Designing an antibody against a DUF3301 protein

The target is a DUF3301 domain-containing protein from Gammaproteobacteria, possibly just one domain of it.

Target sequence: MNEVLLFSLTIAIIAYWWYGTQCRETAIIEAKRLCGLDGLQFLDQTVELTKQWPSRNKHGSVCYCRSYTFEFTTTGEQRYQGRILIISGKIVKSDLDVYRIEY

The binder is an antibody Fv with this starting sequence: VH: EVQLVQSGGGLVKPGGSLRLSCAASGITFSKYYLSWVRQAPGKGLEWVSVISYKGATHYADSVKGRFTISRDNSKNTLYLQMNSLRAEDTAVYYCARSKGEYFSGSGLDYWGQGTLVTVSS VL: DIQMTQSPSSLSASVGDRVTITCRASQSILNYLNWYQQKPGKAPKLLIYAADELESGVPSRFSGSGSETEFTLTISSLHPDDFATYYCQQYVNSPSLTFGQGTKVEIK

A model of the two together, with the target as the first chain:
Amino acid sequence: MNEVLLFSLTIAIIAYWWYGTQCRETAIIEAKRLCGLDGLQFLDQTVELTKQWPSRNKHGSVCYCRSYTFEFTTTGEQRYQGRILIISGKIVKSDLDVYRIEY
Amino acid sequence: EVQLVQSGGGLVKPGGSLRLSCAASGITFSKYYLSWVRQAPGKGLEWVSVISYKGATHYADSVKGRFTISRDNSKNTLYLQMNSLRAEDTAVYYCARSKGEYFSGSGLDYWGQGTLVTVSS
Amino acid sequence: DIQMTQSPSSLSASVGDRVTITCRASQSILNYLNWYQQKPGKAPKLLIYAADELESGVPSRFSGSGSETEFTLTISSLHPDDFATYYCQQYVNSPSLTFGQGTKVEIK
């Protein structure tokens, strides 16, 4: 009983962690891309997972959703946030909060 | 019915200027990234410029300093001001809208009909 | 800059054939790749986005696959309407958006 269950739980924990690590790396790349497009300074250690939940895609299959936030600045004085939604390892939506360029 | 209607092309001498326009109906530009893509006769597609929904601009190295992208969301219109034109700028110019609000990377899902710009003596 | 190389540059095929077009990136672009179809005298049309997602209204005979540096567009059974030029396009390192050189699919 317990040996098979423990092994299976250990594999599931490792897979969860691995998937989460890959999603975070993907979120970092997208945050850098968005900030580069708008000429913003991405704060590279600010990417954090804020929500995760199961859902169903348009075909009815179960998928897993993760929402990340990150921070950026225009001139270094004020920080703003962006958000990235990842579903099944793919970026589905990303946006930046309203910001001003301050001199 | 969605249409991106382009205007402003034509023949111009080297060193001359043209302004291209791209007006949308049936869809909105205001929350979207907008791009210009060109295609020289018999050649492939070349990205020219992009403008964000907030007005941030980027250009291909081949046109930087000579071309200016702009938008007027109240008229649902995208512009490309082309100055100091060269023979290698001869191409069909397309405007396009990026797929997804506030997101530039999902592909260009709506395209204009294309406007020919010819630069020759 | 990321270079995108398509192969083959052109191919001839008959209606009903399975067609495969490859796009290779000079460095990893994750799944940040789009595919477009262009017929002579027409604007390009988006077929596939995010490497393998089919755009609305595109026939299911089109499919995309691949990740990182090598990507494939497949037409499972070629139709007369599919004779066109196909382009891949990366967007991972904006503003450096790059198209492949194109693959022309011609009738045999």
């Amino acid at each position: 009983m317990n040996e098979v269950l423990l092994f299976s739980l250990t594999i599931a924990i490792i897979a969860y962690w691995w998937y989460g690590t890959q999603c975070r790396e993907t979120a970092i790349i997208e945050a850098k891309r968005l900030c580069g497009l708008d000429g913003l300074q991405f704060l590279d250690q600010t990417v954090e997972l804020t929500k995760q939940w199961p859902s169903r895609n348009k075909h009815g299959s179960v998928c897993y959703c993760r929402s990340y936030t990150f921070e950026f600045t225009t001139t270094g004085e004020q920080r703003y946030q962006g958000r990235i939604l990842i579903i099944s390892g793919k970026i589905v939506k990303s946006d930046l909060d309203v910001y001003r360029i301050e001199y | 019915e969605v249409q991106l209607v382009q205007s402003g092309g034509g023949l111009v001498k080297p060193g001359g200027s043209l302004r291209l326009s791209c007006a949308a109906s049936g869809i909105t530009f205001s929350k979207y990234y907008l791009s210009w893509v060109r295609q020289a006769p018999g050649k492939g597609l070349e990205w020219v410029s992009v403008i964000s929904y907030k007005g941030a601009t980027h250009y291909a190295d081949s046109v930087k300093g000579r071309f200016t992208i702009s938008r007027d969301n109240s008229k649902n219109t995208l512009y490309l001001q082309m100055n100091s034109l060269r023979a290698e700028d001869t191409a069909v110019y397309y405007c396009a809208r990026s797929k997804g609000e506030y997101f530039s990377g999902s592909g260009l899902d709506y395209w204009g009909q294309g406007t020919l710009v010819t630069v020759s003596s | 800059d990321i270079q995108m190389t398509q192969s083959p540059s052109s191919l001839s095929a008959s209606v009903g054939d399975r067609v495969t077009i490859t796009c290779r990136a000079s460095q990893s672009i994750l799944n940040y790749l789009n595919w477009y179809q262009q017929k002579p005298g027409k604007a390009p049309k988006l077929l596939i986005y995010a490497a393998d997602e089919l755009e609305s209204g595109v026939p299911s005979r089109f499919s995309g696959s691949g990740s990182e540096t090598e990507f494939t567009l497949t037409i499972s059974s070629l139709h007369p309407d599919d004779f066109a030029t196909y382009y891949c396009q990366q967007y991972v390192n904006s503003p450096s958006l790059t198209f492949g050189q194109g693959t022309k699919v011609e009738i045999k």

The site spans a helical stretch from Thr26 to Asp38, strand residues Lys90, Ile91, Lys93 and Ser94, and nearby loops. Binder residues carry H: or L: for the heavy or light chain, numbered sequentially along each, while target residues have no prefix. Every structure and outcome here is computed, not measured. Each round is compared with the working design, the best so far, which at first is the starting antibody and has no reliable pose on the target.

Problem, round 1. What happens with H:His58 to Met in CDR-H2 and L:Pro95 to Ile in CDR-L3?

Solution. The pair underperforms in silico and is dropped. Neither version settles into a dependable pose, so contacts offer no explanation.

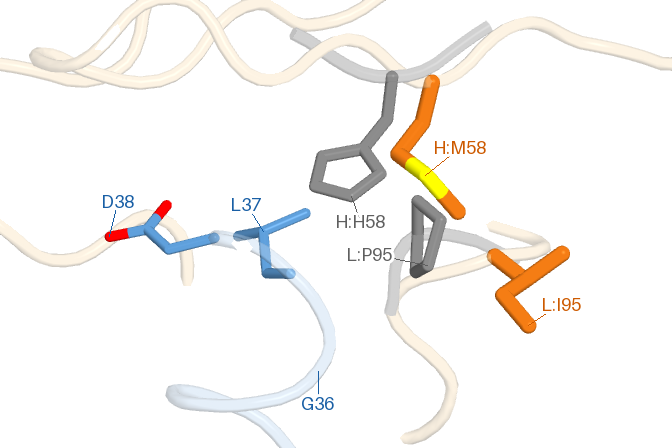
H:His58 to Met and L:Pro95 to Ile are shown near Gly36, Leu37 and Asp38, with old side chains gray, new ones orange and target residues blue. Each close-up shows one of several predicted models, with close polar atoms joined by dashes; the description keeps to bonds found in a majority of the models.

Problem, round 2. How do H:Tyr33 to Thr (CDR-H1), H:Phe103 to Ile (CDR-H3), and L:Asn31 to Glu and L:Tyr32 to Ala (CDR-L1) fare together?

Solution. Computed binding goes down, and the set is discarded. Three aromatic rings disappear, but with placement still uncertain, no single loss can be blamed.

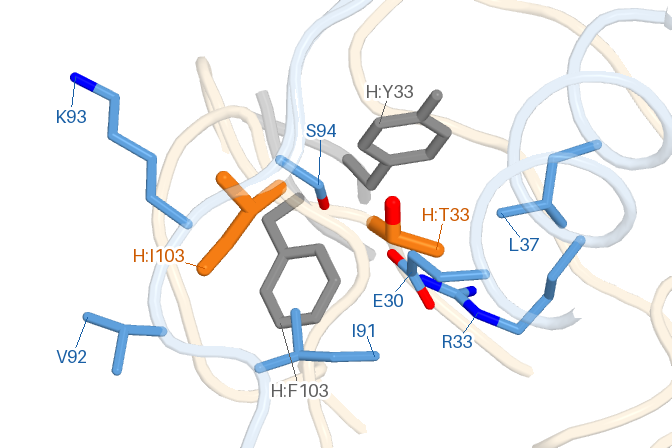
H:Phe103 to Ile and H:Tyr33 to Thr appear with Glu30, Arg33, Leu37 and Ile91 to Ser94.

Problem, round 3. What does H:Phe103 to Tyr do alone?

Solution. It is predicted to improve binding and joins the working design. A defined pose emerges, with the tyrosine hydrogen bonding to Glu30 and Arg33 and resting against Arg33, Leu34 and Ser94. The added hydroxyl plausibly suits this charged patch while the ring supplies nonpolar contact.

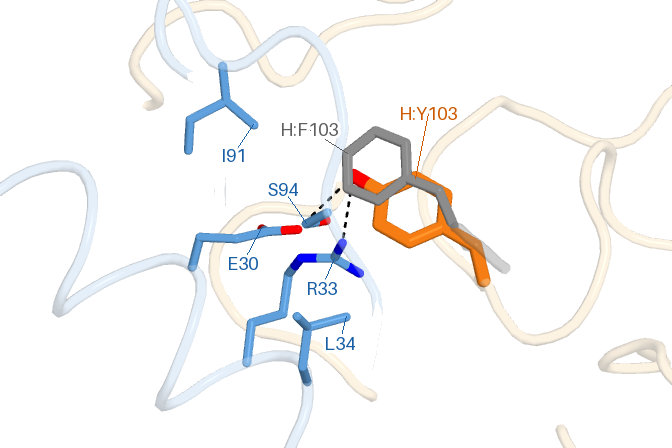
H:Phe103 to Tyr is drawn with Glu30, Arg33, Leu34, Ile91 and Ser94.

Problem, round 4. What follows from H:Val50 to Thr, H:Tyr53 to Phe and H:His58 to Arg in CDR-H2, plus H:Tyr103 to Trp?

Solution. The variant is predicted to bind far worse and is rejected. The pose becomes unreliable. H:Val50 and H:Tyr53 only grazed the target, whereas H:His58 lay against Leu37 and hydrogen bonded to its backbone. Losing that histidine or the hydroxyl of H:Tyr103 may matter most, though neither is tested alone here.

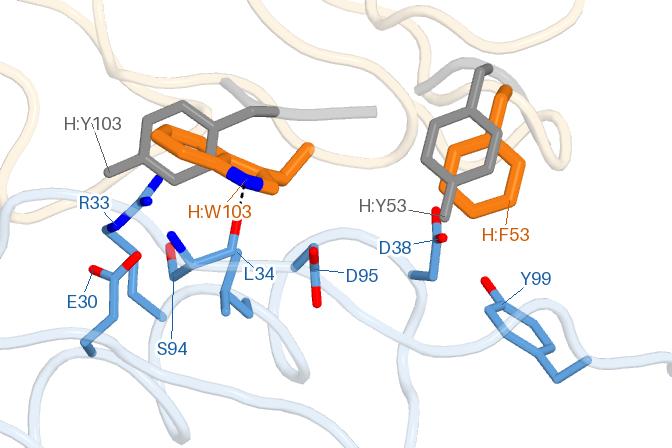
H:Tyr103 to Trp and H:Tyr53 to Phe are shown with Glu30, Arg33, Asp38 and Tyr99, among others.

Problem, round 5. What is the effect of L:Asn31 to Thr with L:Glu53 to Asp in CDR-L2?

Solution. This pair outperforms the working design in silico and is kept. L:Thr31 leans on Lys90 as the asparagine did, while the shorter acid at L:53 switches its salt bridge from Lys58 to Lys90. The backbone of L:Ala50 also gains a hydrogen bond to Lys90, and H:Ser104 now bonds to Arg33 through its backbone instead of its side chain. Gathering partners around one lysine may outweigh the lost packing of H:His58 on Leu37.

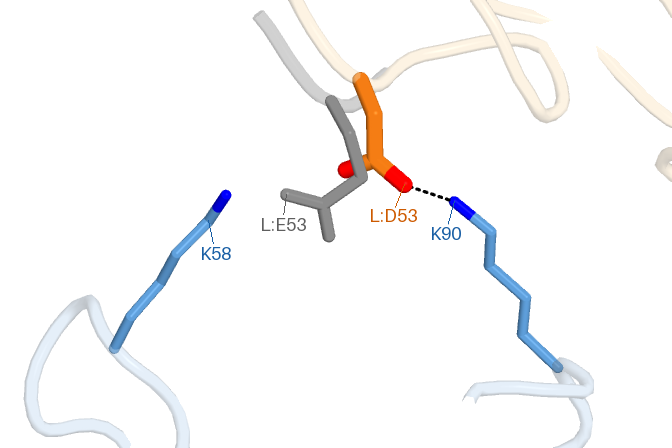
L:Glu53 to Asp is shown with Lys58 and Lys90.

Problem, round 6. How does the design respond to H:Tyr33 to His, H:Tyr53 to Asp, H:Glu101 to Ser (CDR-H3) and L:Val92 to Ile (CDR-L3)?

Solution. The set is predicted to be harmless, but brings no real gain and is not kept. H:His33 retains contact with Leu37 without the tyrosine's hydrogen bond to Asp38, H:Asp53 puts a like charge near Asp38, and H:Tyr103 loses its hydrogen bonds. In exchange, H:Ser52 bonds to Asp38, L:Ile92 sits more firmly on Ile29, and H:Ser101 brushes Ser94. Gains and losses may cancel.

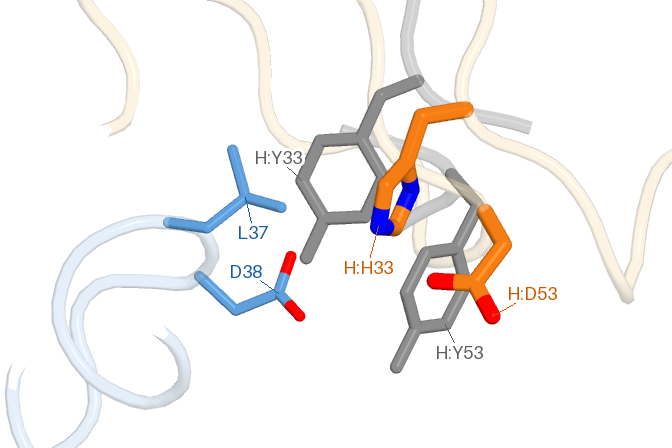
H:Tyr33 to His and H:Tyr53 to Asp appear beside Leu37 and Asp38.

Problem, round 7. What comes of H:Ser52 to Thr (CDR-H2) with L:Ser94 to Thr (CDR-L3)?

Solution. Computed binding falls, so both are set aside. H:Thr52 presses more closely on Leu37, and L:Thr94 keeps the serine's contacts with Arg33 and Leu37. Elsewhere, H:Tyr103 and L:Tyr91 lose contacts with Arg33, and L:Thr31 leaves Lys90, suggesting that the added methyl groups shift the fit.

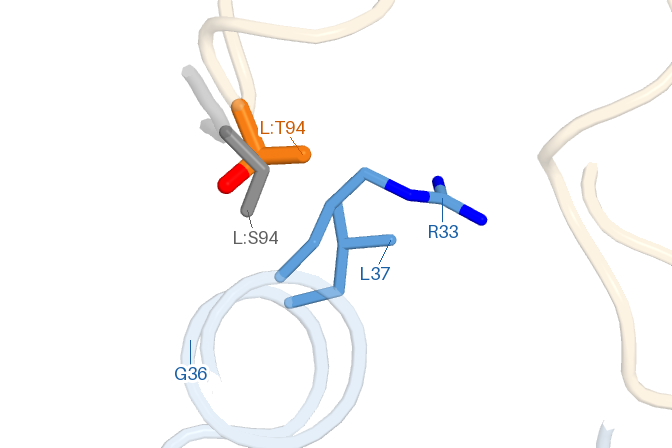
L:Ser94 to Thr is drawn with Arg33, Gly36 and Leu37.

Problem, round 8. What does L:Ala50 to Tyr do in CDR-L2?

Solution. It is predicted to be very harmful and is rejected. The ring lies against Lys90 and its hydroxyl reaches the backbone of Ile91, but the alanine's backbone hydrogen bond to Lys90 disappears, as does the L:Thr31 contact. A bulky residue probably crowds the arrangement around this lysine.

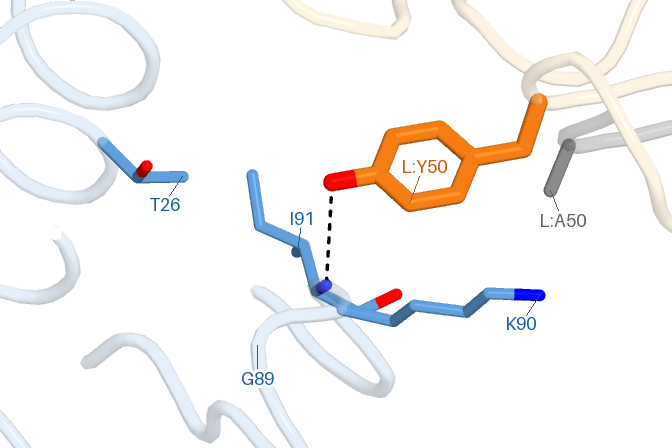
L:Ala50 to Tyr is shown with Thr26, Gly89, Lys90 and Ile91.

Problem, round 9. How do L:Val92 to Phe and L:Ser94 to Trp perform?

Solution. They underperform badly in silico and are dropped. L:Phe92 rests on Ile29, which valine only skimmed, and L:Trp94 meets Arg33 and Leu37 as serine did. H:Ser52 gains a hydrogen bond to Asp38, while H:His58 loses its bond to the Leu37 backbone. These contacts hardly explain so large a drop, though two big rings may fit poorly against the helix.

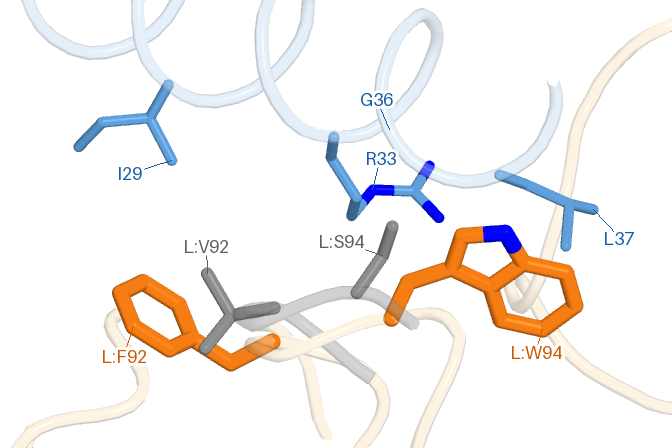
L:Ser94 to Trp and L:Val92 to Phe appear with Ile29, Arg33, Gly36 and Leu37.

Problem, round 10. What about L:Leu30 to Asn in CDR-L1?

Solution. This is predicted to impair binding, and leucine stays. It nestles against Thr26 and Ile29, which asparagine scarcely reaches, and L:Thr31 again loses Lys90. A polar amide is likely a poor substitute on this largely nonpolar patch.

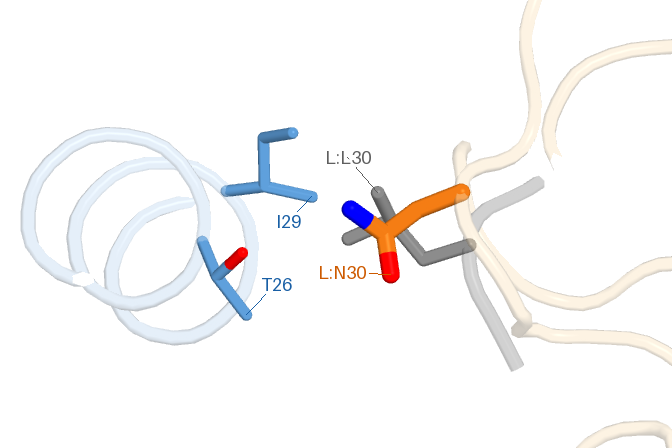
L:Leu30 to Asn is drawn with Thr26 and Ile29.

Problem, round 11. What results from H:Ser104 to Ala (CDR-H3) with L:Asp52 to Ala (CDR-L2)?

Solution. Computed binding goes down sharply, and neither is kept. H:Ala104 preserves the backbone bond to Arg33 and adds contact with Leu37. L:Ala52, however, cannot form the aspartate's salt bridge to Lys90, and L:Thr31 and L:Ala50 also let go of that lysine. The missing acid is the likelier cause, although the pairing leaves this unproven.

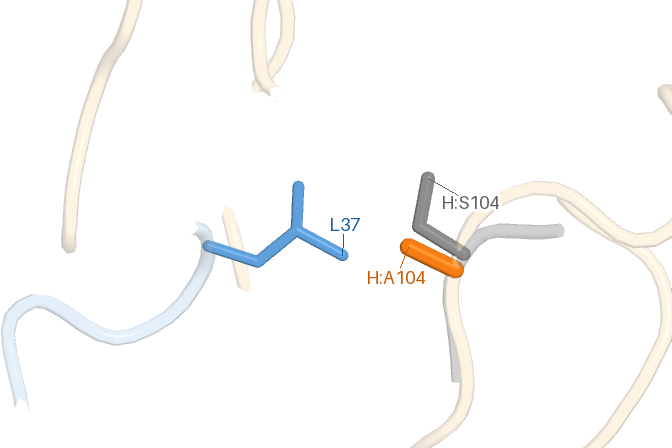
H:Ser104 to Ala is shown beside Leu37.

Problem, round 12. How does H:Ser52 to Thr fare by itself?

Solution. The variant is predicted to bind worse, so serine remains. Both residues only brush Leu37 and Asp38, yet H:Tyr103 loses its bonds to Glu30 and Arg33 and its contact with Leu34. The effect seems indirect, and this mutation could account for the decline in round 7.

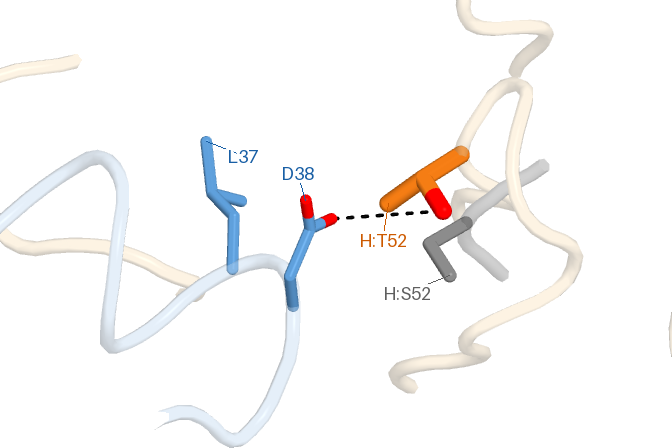
H:Ser52 to Thr appears with Leu37 and Asp38.

Problem, round 13. What happens with H:Lys31 to Asp (CDR-H1), H:Tyr102 to Glu (CDR-H3), L:Val92 to Leu and L:Ser94 to Thr?

Solution. Together they are predicted to be helpful, and all four enter the working design. H:Glu102 reaches Lys93, where tyrosine had no steady partner, and H:Tyr33 gains packing against Asp38. H:31 remains out of steady contact, while L:Leu92 and L:Thr94 touch the helix only lightly. An acid near Lys93 is plausibly favorable, though no salt bridge is seen and credit cannot be assigned. H:Tyr103 loses the same contacts as in round 12, so they appear dispensable here.

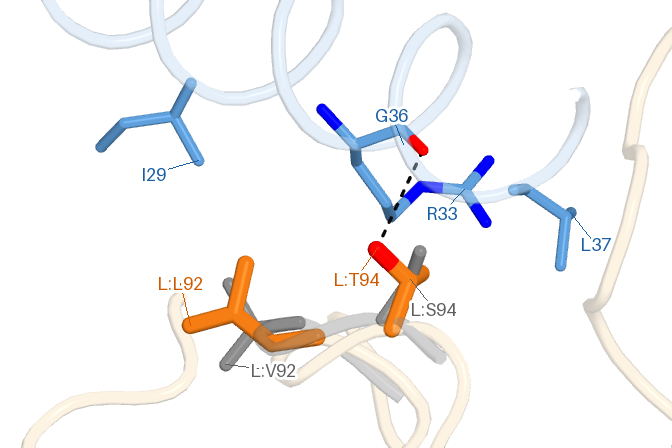
L:Ser94 to Thr and L:Val92 to Leu are drawn with Ile29, Arg33, Gly36 and Leu37.

Problem, round 14. What does L:Asp53 to Asn do?

Solution. It underperforms in silico and is discarded. Asparagine has nearly the same shape but no charge. The salt bridge to Lys90 vanishes, along with the contacts L:Thr31 and L:Ala50 made there, suggesting that the charge holds this cluster together.

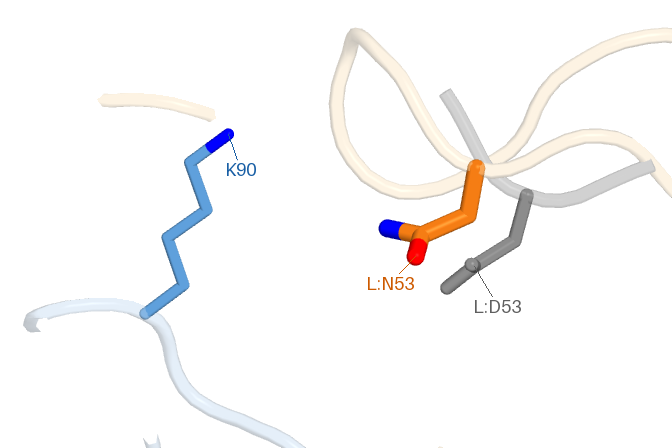
L:Asp53 to Asn is shown with Lys90.

Problem, round 15. How do L:Thr31 to Glu, L:Tyr32 to His, L:Asp52 to Tyr and L:Leu92 to Glu work together?

Solution. They are predicted to impair binding severely and are rejected. No trustworthy pose remains. The set replaces two partners of Lys90 as well as L:Tyr32, which hydrogen bonded to Glu30 and lay against Glu30, Arg33 and Ile91. Any of these losses could contribute.

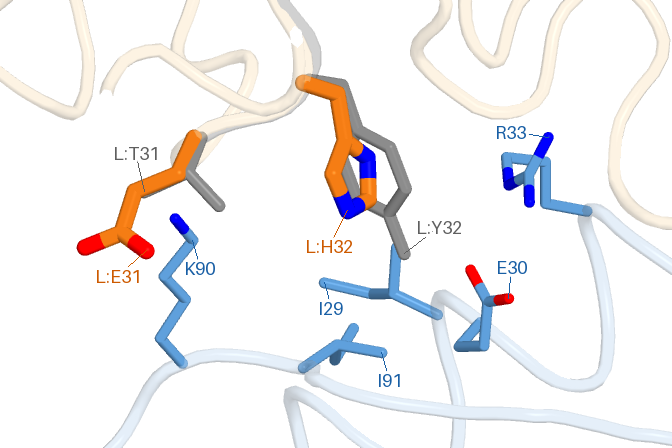
L:Tyr32 to His and L:Thr31 to Glu are overlaid on the working design's pose, with Ile29, Glu30, Arg33, Lys90 and Ile91.

Problem, round 16. What is the effect of L:Tyr32 to Val alone?

Solution. Computed binding drops steeply, and tyrosine stays. This single mutation is enough to leave the pose undefined. Valine lacks the hydroxyl for Glu30 and is probably too short to span the helix and the strand at Ile91.

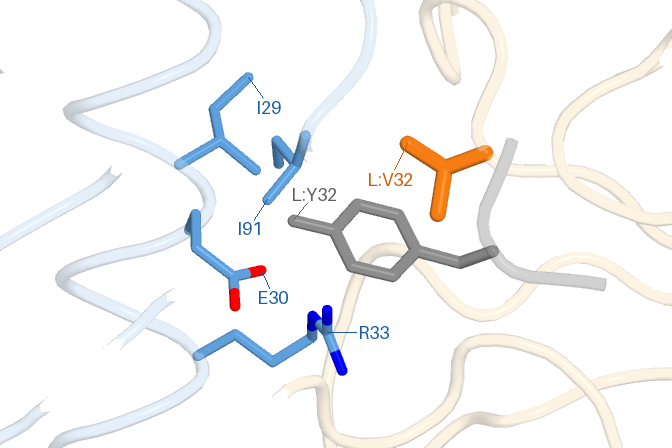
L:Tyr32 to Val appears with Ile29, Glu30, Arg33 and Ile91.

Problem, round 17. What follows from H:Ser52 to Ala and H:Ala56 to Gly in CDR-H2, with L:Asp52 to Glu and L:Leu92 to Thr?

Solution. The variant is predicted to bind much worse and is dropped. Again it cannot be placed reliably. Both heavy-chain mutations trim side chains that lay against Asp38, and the longer acid at L:52 may misalign the Lys90 salt bridge. Their shares cannot be separated.

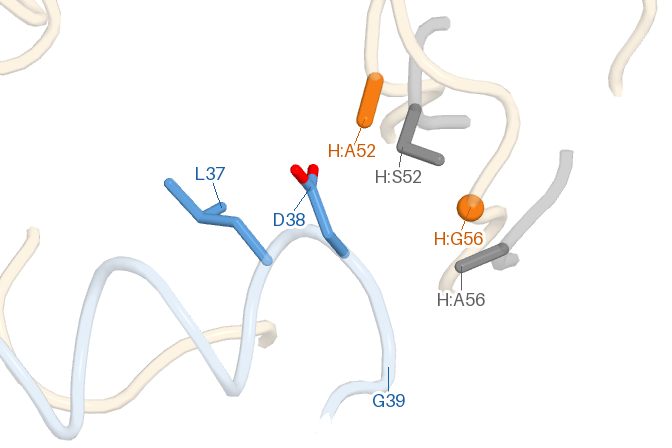
H:Ala56 to Gly and H:Ser52 to Ala are drawn with Leu37, Asp38 and Gly39.

The best design combines the mutations of rounds 3, 5 and 13. It far outperforms the start in silico, with an interface predicted at moderate confidence.

Final sequence: VH: EVQLVQSGGGLVKPGGSLRLSCAASGITFSDYYLSWVRQAPGKGLEWVSVISYKGATHYADSVKGRFTISRDNSKNTLYLQMNSLRAEDTAVYYCARSKGEEYSGSGLDYWGQGTLVTVSS VL: DIQMTQSPSSLSASVGDRVTITCRASQSILTYLNWYQQKPGKAPKLLIYAADDLESGVPSRFSGSGSETEFTLTISSLHPDDFATYYCQQYLNTPSLTFGQGTKVEIK

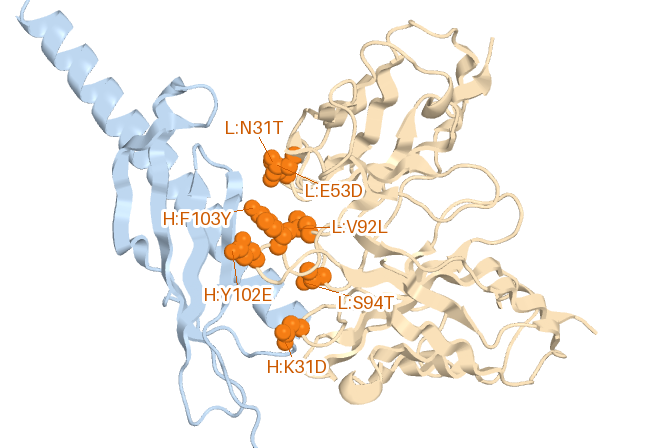
The whole final complex shows the target in pale blue, the binder in pale orange and side chains that differ from the start as orange spheres.

The predictions favor a binder that surrounds Lys90, with aspartates at L:52 and L:53, a small L:Ala50 offering its backbone, and L:Thr31 alongside. On the helix they favor tyrosine at L:32 for Glu30, Arg33 and Ile91, and nonpolar L:Leu30 for Ile29, with L:Tyr91 and the H:Ser104 backbone also meeting Arg33. Around Leu37 and Asp38, the model places hydrogen-bonding H:Tyr33 and H:His58 and compact H:Ser52 and H:Ala56, while H:Glu102 reaches Lys93. Tyrosine is preferred to phenylalanine at H:103, although its early contacts do not persist.

The predictions argue against neutralizing the acids at Lys90, shrinking L:Tyr32, putting asparagine at L:30 or threonine at H:52, and adding large rings at L:50 or at L:92 and L:94 together.